# Refining a minibinder against an Erysipelothrix cupin protein

The target is a cupin domain-containing protein from Erysipelothrix, possibly just one domain of it, and the binder is a helical minibinder of 63 residues. All structures and binding effects described here are computed predictions, not measurements.

Target sequence: MELKDYGKEPSIFQIADLARQNDRYRTTLWTGEHVQVTLMSIPSGGGDVGLEIHDNEDQILFIVEGTGYVEMGYEKDNLTIQQEAHEGAMVIVPVNTWHNIKNAGDTTMKLFSIYSPVKHPFNTQQETK

Starting binder: DILEEYVAEYARRGDPASKRMAEAMERLLNGASMSAIYEITREMSEENQRIFQEFWQEYERQQ

A model of the two together, with the target as the first chain:
């Protein structure tokens, strides 16, 4: 399946297969008026999603392949949630929550993510972080 | 500001695609959400979507 943005069309995705197929750091798969679905590939050897805080969006991430180390908290210098997350883990990041997911494995970590509301431009194709 | 210079550059070109780019950029700088400018960005060529993506990345970095 071609990896591009299919919003706003009603869609059915084999989302795990598409996340594994994705080789970009970030590809927006479906951008609508209220939600956005993205695919991410995070390289091993120090790769991560990036320590961030969103002041307007909730975010859900799902680890399709690989192992992540998740850090979350309300203070940048005190991330009280710190935990490994394996294939099948869902990470829920409410608005105003500091977070990162580091690739804790030796292979590329494959994820999909959902934002509400929309965060990235329609049809974002970001090769590297 | 480099972002405002990009807006001005596209606004000066006068063709419809450049005017749409300038409008999307200006709305972003004025605080519009991606949802609010969705129709403009969706109608862009793929090349212009890449340019706007780079503009957005710089905007986000400055926040």
């Amino acid at each position: 399946m071609e990896l591009k943005d299919y919003g706003k069309e009603p869609s059915i995705f084999q989302i795990a297969d598409l996340a594994r197929q994705n080789d970009r750091y970030r590809t927006t798969l479906w951008t609508g008026e209220h939600v956005q679905v993205t695919l991410m590939s995070i390289p091993s050897g120090g790769g991560d999603v990036g320590l961030e805080i969103h002041d307007n969006e909730d975010q859900i991430l799902f680890i399709v392949e690989g192992t992540g180390y998740v850090e979350m908290g309300y203070e940048k210098d005190n991330l009280t949630i710190q935990q490994e997350a394996h294939e099948g883990a869902m990470v829920i990041v409410p608005v105003n929550t500091w977070h990162n997911i580091k690739n804790a494995g030796d292979t590329t970590m494959k994820l999909f993510s959902i934002y509400s509301p929309v965060k990235h431009p329609f049809n974002t194709q970001q090769e590297t972080k | 500001d480099i972002l405002e210079e990009y807006v001005a550059e596209y606004a000066r070109r006068g063709d419809p695609a450049s005017k749409r780019m300038a409008e999307a950029m200006e709305r972003l700088l004025n605080g519009a959400s991606m949802s609010a400018i969705y129709e403009i960005t969706r109608e862009m060529s793929e090349e212009n979507q890449r340019i706007f993506q780079e503009f957005w990345q710089e905007y986000e970095r400055q926040q």

The binder meets the target with helices 3 and 4, at a site made mostly of loops. On helix 3, Met34 rests against the target's Val118, His120 and Pro121, and Ser35 hydrogen-bonds to the backbone of target Glu33. Tyr38 and Arg42 reach the target's Gly7–Lys8 segment and Phe122, while Glu39 forms a salt bridge with that lysine.

Helix 4 follows the target loop from Lys119 to Gln125. The binder's Phe52 and Trp56 cover target Pro121, and Gln49, Arg50 and Gln53 make hydrogen bonds farther along the loop. Binder Glu60 pairs with target Lys119.

Each variant carries one or more replacements and is compared with the parent, the best design up to that point. Replacements are always in the binder.

## 1. Tyr38 to Asp, Arg50 to Thr, Trp56 to Gln

Binding-wise, this variant is predicted to be severely impaired. It has no reliable modelled placement, so only the old contacts offer clues. Tyr38 lies against the target's Lys8, Thr31 and Phe122 and hydrogen-bonds to the backbone of Gly7 and Lys8. Arg50 reaches target Asn123 and Gln125, and Trp56 spans target Lys119 to Pro121.

Placing a charged aspartate beside a phenyl ring, or trading a broad indole for a polar amide, could each be costly, but the three effects cannot be separated. The starting design remains the parent.

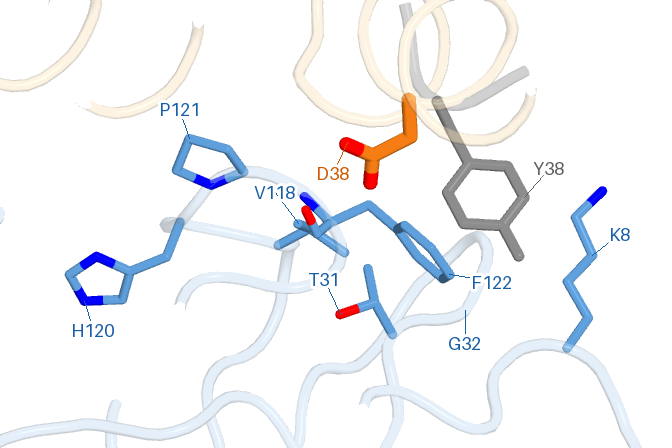
Tyr38 to Asp, laid onto the parent's pose near target Lys8, Thr31 and Phe122, with the old side chain in gray, the new one in orange and target residues in blue. Each close-up shows one of several predicted models, with close polar atoms joined by dashes; the text follows the consensus of the predictions, so the two can differ.

## 2. Gln49 to Asn, Trp56 to Tyr, Gln57 to Glu

Let's talk about these three helix 4 replacements: together they are predicted to hurt binding. The complex again cannot be modelled with confidence. Asparagine is one carbon shorter than Gln49 and may fall short of its hydrogen bond to target Asn123. Tyrosine keeps a ring at position 56 but brings a hydroxyl toward the target's Lys119–Pro121 stretch. Gln57 only grazes target Gln126, so it has less to lose. None is kept.

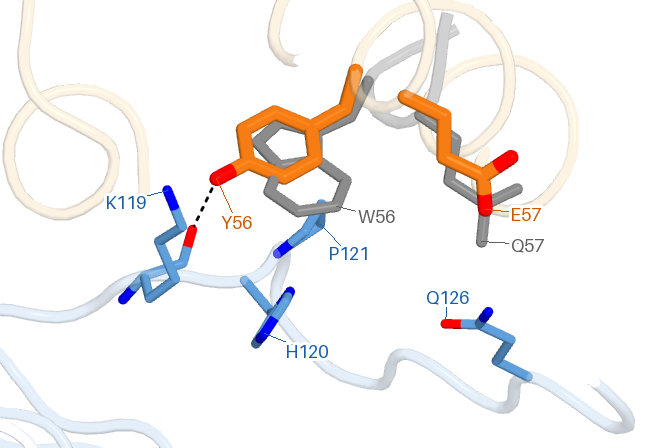
Trp56 to Tyr and Gln57 to Glu, with target Lys119, His120, Pro121 and Gln126.

## 3. Arg13 to Gln, Tyr38 to Ala, Thr41 to Gln

Compared with the parent, this combination produces much tighter predicted binding. Ala38 gives up the tyrosine's hydrogen bonds and only brushes target Thr31 and Phe122. One helical turn away, Thr41 hardly reaches Phe122, whereas the longer Gln41 lies against target Pro121 and Phe122 and hydrogen-bonds to the latter's backbone. Position 13, in a loop, makes no lasting target contact either way.

Neighbouring residues adjust. Binder Arg42 gains contact with target Lys8 and a hydrogen bond to the backbone of Thr31, and Ser35 settles against target Glu33. Binder Met34 loses target His120, and Arg50 lets go of Asn123 and Gln125.

A plausible reading is that removing the bulky ring makes room for Gln41 and Arg42 to engage the target, though no replacement is tested alone. This variant becomes the parent.

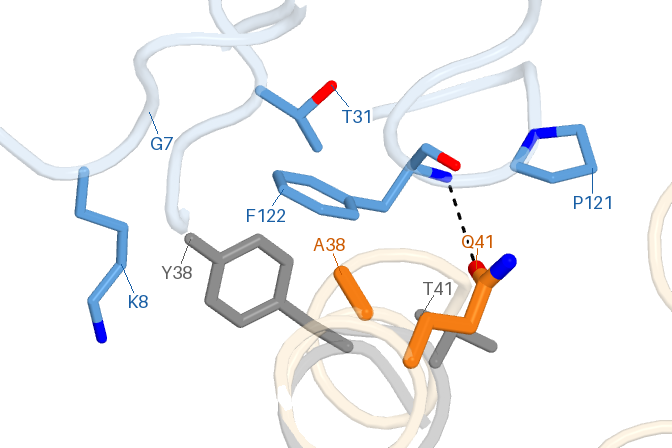
Tyr38 to Ala and Thr41 to Gln, with target Gly7, Lys8, Thr31, Pro121 and Phe122.

## 4. Phe52 to Tyr, Gln53 to Ala, Gln57 to Asn

Against the target, this variant is predicted to perform far worse than the parent. All three positions lose touch with their target partners: 52 with Pro121, 53 with Thr124, and 57 with Gln126. Binder Gln49 also leaves target Phe122, and Trp56 leaves Lys119 and His120.

Much of helix 4 thus loosens its hold. The added hydroxyl at 52 may fit poorly beside the nonpolar proline ring, and alanine is probably too short to stand in for Gln53. The parent stays.

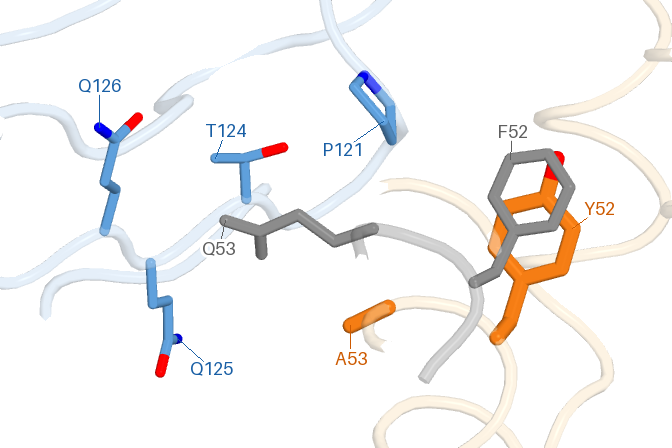
Gln53 to Ala and Phe52 to Tyr, with target Pro121, Thr124, Gln125 and Gln126.

## 5. Glu46 to Arg, Phe52 to Arg, Glu60 to Asp

Relative to the parent, these replacements greatly weaken the predicted association. No dependable pose emerges. Arginine at 52 puts a charge where a phenyl ring covers target Pro121, and the shorter aspartate at 60 may strain the salt bridge to target Lys119. Glu46 has no stable target contact in this parent, which makes the other two the likelier causes. The variant is dropped.

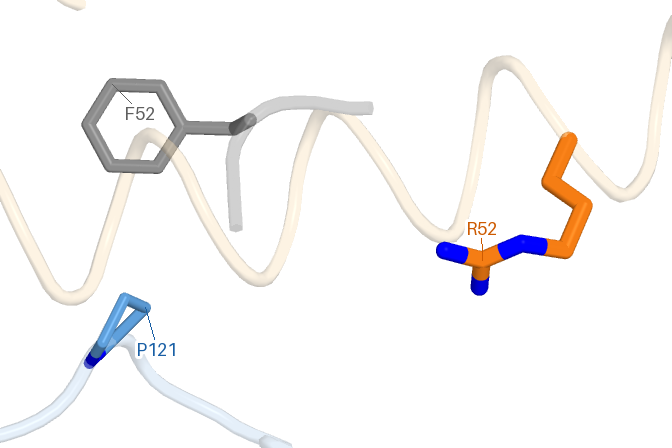
Phe52 to Arg, laid onto the parent's pose beside target Pro121.

## 6. Ser35 to Trp, Glu39 to Trp, Gln53 to His

Judged against the target, this variant shows a large loss in predicted affinity. Its placement is uncertain. In the parent, the small Ser35 fits against target Glu33 and Val118, where an indole would probably crowd the surface. Tryptophan at 39 cannot form the salt bridge to target Lys8, and histidine changes the shape that position 53 presents to target Thr124. The parent is retained.

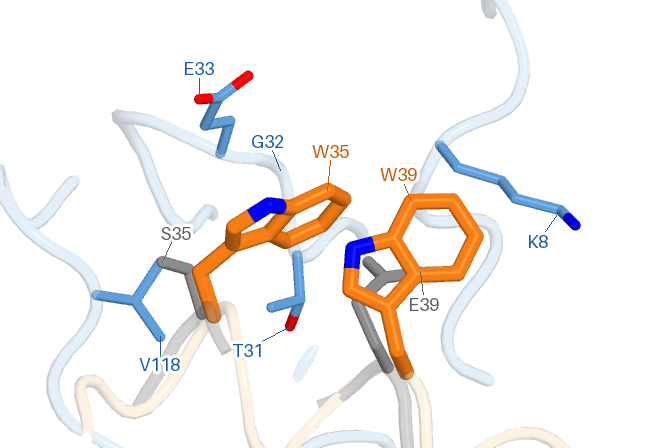
Ser35 to Trp and Glu39 to Trp, with target Lys8, Thr31, Gly32, Glu33 and Val118.

## 7. Gln41 to Lys, Glu46 to Ser, Glu60 to Asp

In predicted binding, this variant is heavily impaired. Its pose is also unresolved. Lysine has the length of Gln41 and more, but it swaps a neutral amide for a positive charge beside target Pro121 and Phe122, which may spoil the backbone hydrogen bond. Position 46 has no steady contact to lose. Asp60 also appears in variant 5, so a shortened reach to target Lys119 could contribute to both results. Nothing carries forward.

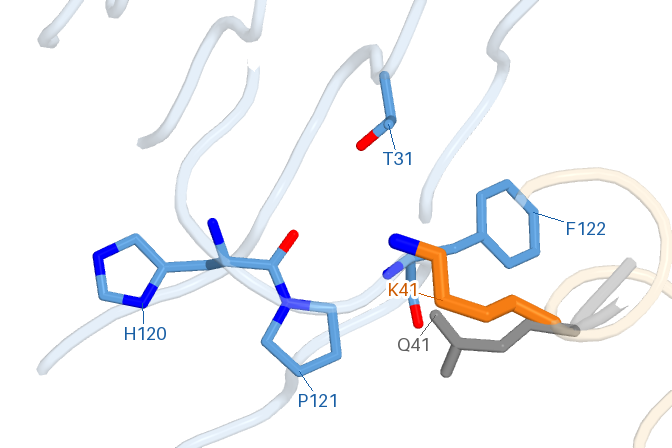
Gln41 to Lys, laid onto the parent's pose near target Thr31, His120, Pro121 and Phe122.

## 8. Ser33 to Pro, Trp56 to Phe, Gln57 to Glu

Taken together, these replacements do not appreciably change predicted binding. Phe56 keeps the contact with target Pro121 but no longer reaches Lys119 or His120, while binder Gln53 picks up a hydrogen bond to the backbone of target Gln125. Glu57 skims target Gln126 as glutamine does, and loop position 33 stays clear of the target.

A nonpolar ring on Pro121 may therefore be the main requirement at position 56. With no advantage, the variant is set aside.

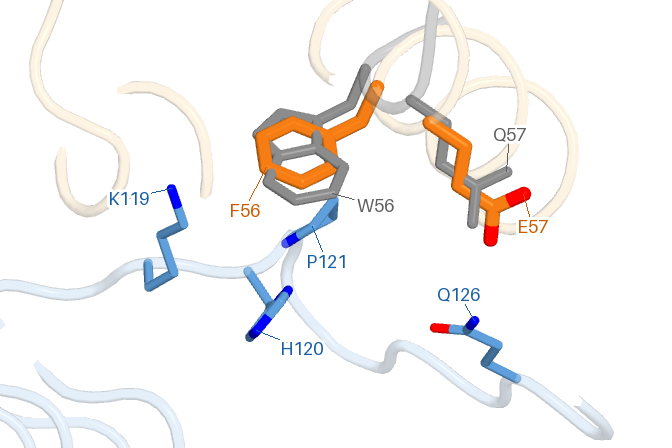
Trp56 to Phe and Gln57 to Glu, with target Lys119, His120, Pro121 and Gln126.

## 9. Ile2 to Glu

This single replacement produces tighter predicted binding than the parent. Position 2 sits on helix 1 and engages the target with neither side chain. Elsewhere, binder Met34 gains contact with target Lys119, and Gln53 hydrogen-bonds to the backbone of target Gln125.

Glutamate often stabilizes the start of a helix, so the benefit may come through the binder's own fold, but the contacts do not establish a cause. Glu2 joins the parent.

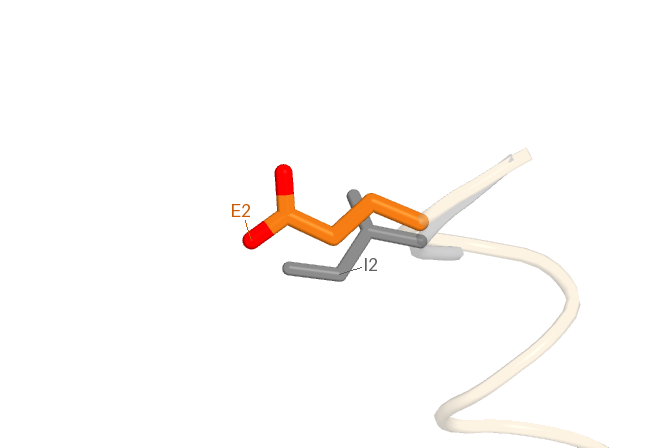
Ile2 to Glu, with no target residue close enough to be drawn.

## 10. Glu5 to Ala

This variant is predicted to perform on par with the parent. Position 5 is also on helix 1 and makes no sustained target contact before or after. Both residues suit a helix, and this particular negative charge appears dispensable. Glu5 stays.

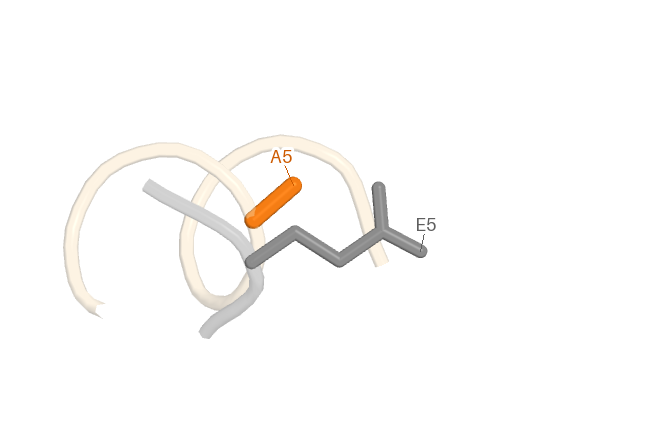
Glu5 to Ala, with no target residue near enough to show.

## 11. Arg27 to Met, Ile40 to Val, Asn48 to Asp

Relative to the parent, this set strengthens the predicted association. The positions lie on helices 2, 3 and 4, respectively, and none holds a contact with the target in either design. Binder Arg50, however, regains its hydrogen bond to the backbone of target Asn123 and its contact with Gln125.

A subtle shift in how the helices sit together could be responsible, although the effect cannot be assigned to any one replacement. All three pass into the new parent.

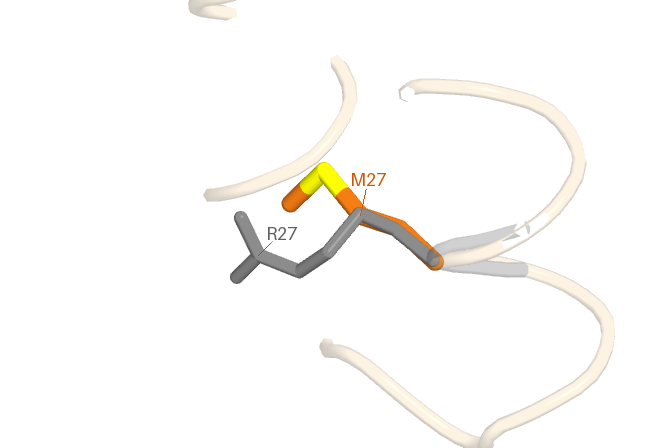
Arg27 to Met, with no target residue close enough to appear.

## 12. Gln57 to Glu

Assessed alone, this replacement brings essentially no change in predicted affinity. Amide and carboxylate both make only glancing contact with target Gln126 at the edge of the site. This suggests that the loss in variant 2 comes from Asn49, Tyr56 or both, although the parent there is different. Gln57 is retained.

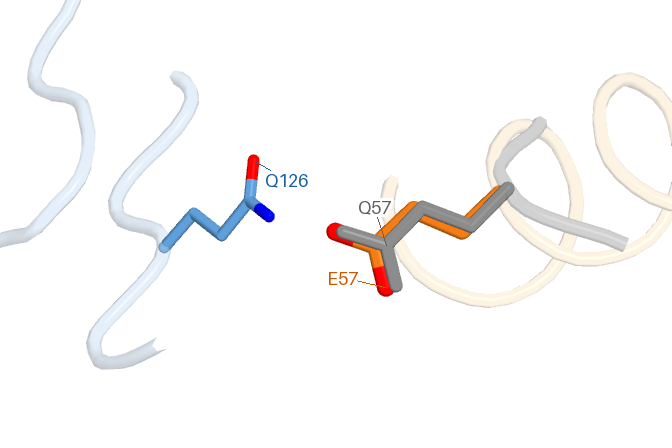
Gln57 to Glu beside target Gln126.

## 13. Glu26 to Gln

Binding-wise, this variant is predicted to be about unchanged. The replacement removes a charge from helix 2 while preserving the side chain's shape, and neither residue has a steady partner on the target. The parent keeps Glu26.

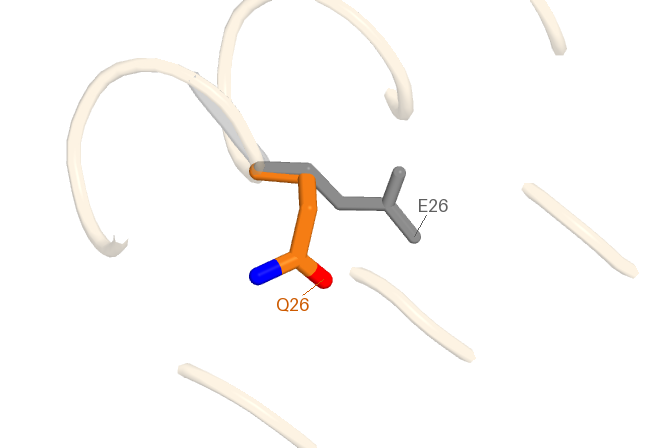
Glu26 to Gln, with no target residue in drawing range.

## 14. Glu26 to Gln, Ser33 to Pro, Gln57 to Glu

Now consider these three together: they make no real difference to predicted binding. Positions 26 and 33 remain off the interface, and Glu57 still just brushes target Gln126. Each has already appeared in a neutral variant, and combining them reveals no hidden benefit. The parent stands.

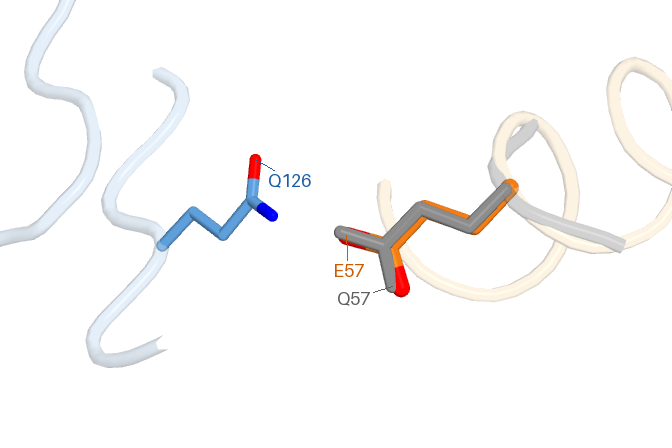
Gln57 to Glu in the combined variant, next to target Gln126.

## 15. Val7 to Thr

Compared with the parent, this replacement produces roughly equivalent predicted binding. Threonine keeps valine's branched shape while exchanging a methyl for a hydroxyl. This helix 1 position has no persistent target contact with either residue, and the binder seems to tolerate the added polarity. Val7 remains.

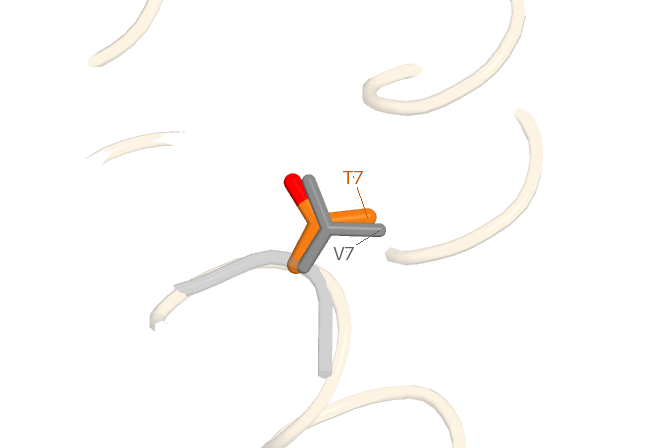
Val7 to Thr, with no target residue nearby to draw.

## 16. Met34 to Val, Glu46 to Ser, Trp56 to Ile

Against the target, this variant is predicted to do much worse than the parent. Met34 spans target Val118, Lys119 and Pro121, whereas Val34 reaches only Val118. Ile56 keeps target Pro121 but loses Lys119 and His120, and Ser46 gives up a faint contact that Glu46 makes with target Asn123 in this parent.

Helix 3 also shifts its contacts. Binder Ser35 no longer nestles against target Glu33 and Val118, and Gln41 leaves Pro121. New contacts from Ala38 to target Phe122 and from Arg42 to target Gly7 apparently do not compensate.

Phe56 loses the same contacts as Ile56 with no net penalty in variant 8, which points toward the shortened residue at 34, the missing ring at 56, or both. The variant is discarded.

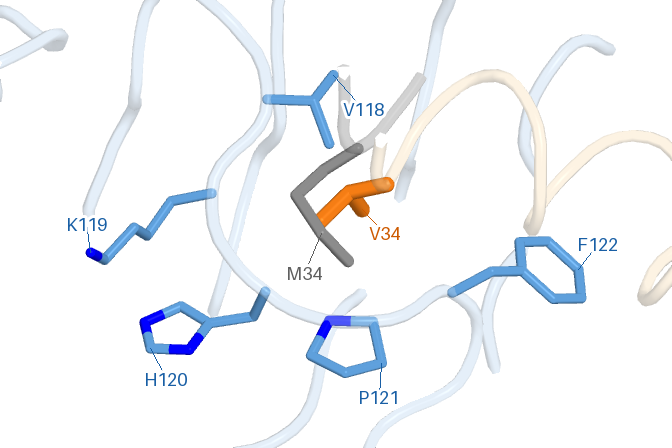
Met34 to Val, with target Val118, Lys119, His120, Pro121 and Phe122.

## 17. Met34 to Ala, Arg42 to Lys, Arg50 to Tyr

These replacements greatly weaken the predicted association with the target. The model offers no trustworthy pose. Alanine removes most of the nonpolar reach of Met34. Lysine keeps the charge at 42 but lacks the branched guanidinium with which arginine can bridge the backbones of target Gly7 and Thr31. Tyrosine may not reproduce the hydrogen bond from Arg50 to target Asn123. Their shares of the loss are unknown, and the parent is unchanged.

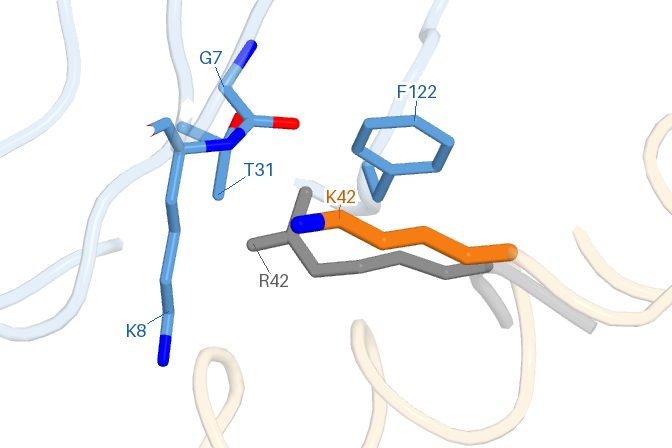
Arg42 to Lys, with target Gly7, Lys8, Thr31 and Phe122.

## The resulting design

The best design is variant 11, which has a confidently modelled interface and is predicted to bind far better than the start. It carries Arg13 to Gln, Tyr38 to Ala and Thr41 to Gln from variant 3, Ile2 to Glu from variant 9, and its own Arg27 to Met, Ile40 to Val and Asn48 to Asp.

Final binder: DELEEYVAEYARQGDPASKRMAEAMEMLLNGASMSAIAEVQREMSEEDQRIFQEFWQEYERQQ

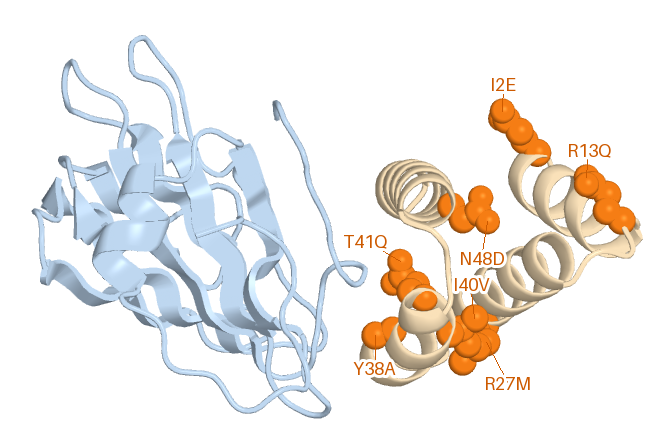
The whole final complex, with the target in pale blue, the binder in pale orange and the side chains that differ from the start as orange spheres.

## What this target wants from a binder

The predictions favor nonpolar cover around target Pro121, supplied by a long Met34 and the rings of Phe52 and Trp56. Phenylalanine appears acceptable at 56. On helix 3, they favor a small Ala38 together with Gln41, which reaches the backbone of target Phe122, while Arg42 bonds to the backbones of target Gly7 and Thr31 and a compact Ser35 to that of target Glu33.

Long polar side chains complete the modelled interface. The binder's Gln49, Arg50 and Gln53 follow the target from Asn123 to Gln125, and Glu39 and Glu60 pair with target Lys8 and Lys119. Binder positions 5, 7, 26, 33 and 57 tolerate the replacements tried, while some other changes away from the interface improve predicted binding for reasons the contacts leave unclear.

The predictions disfavor variants that shorten Met34 or Glu60, put bulk at 35 and 39, place lysine at 41 or 42, or bring polar groups to 52 or 56. Each of these changes is tested only alongside others, so they are warnings about likely causes, not individually established effects.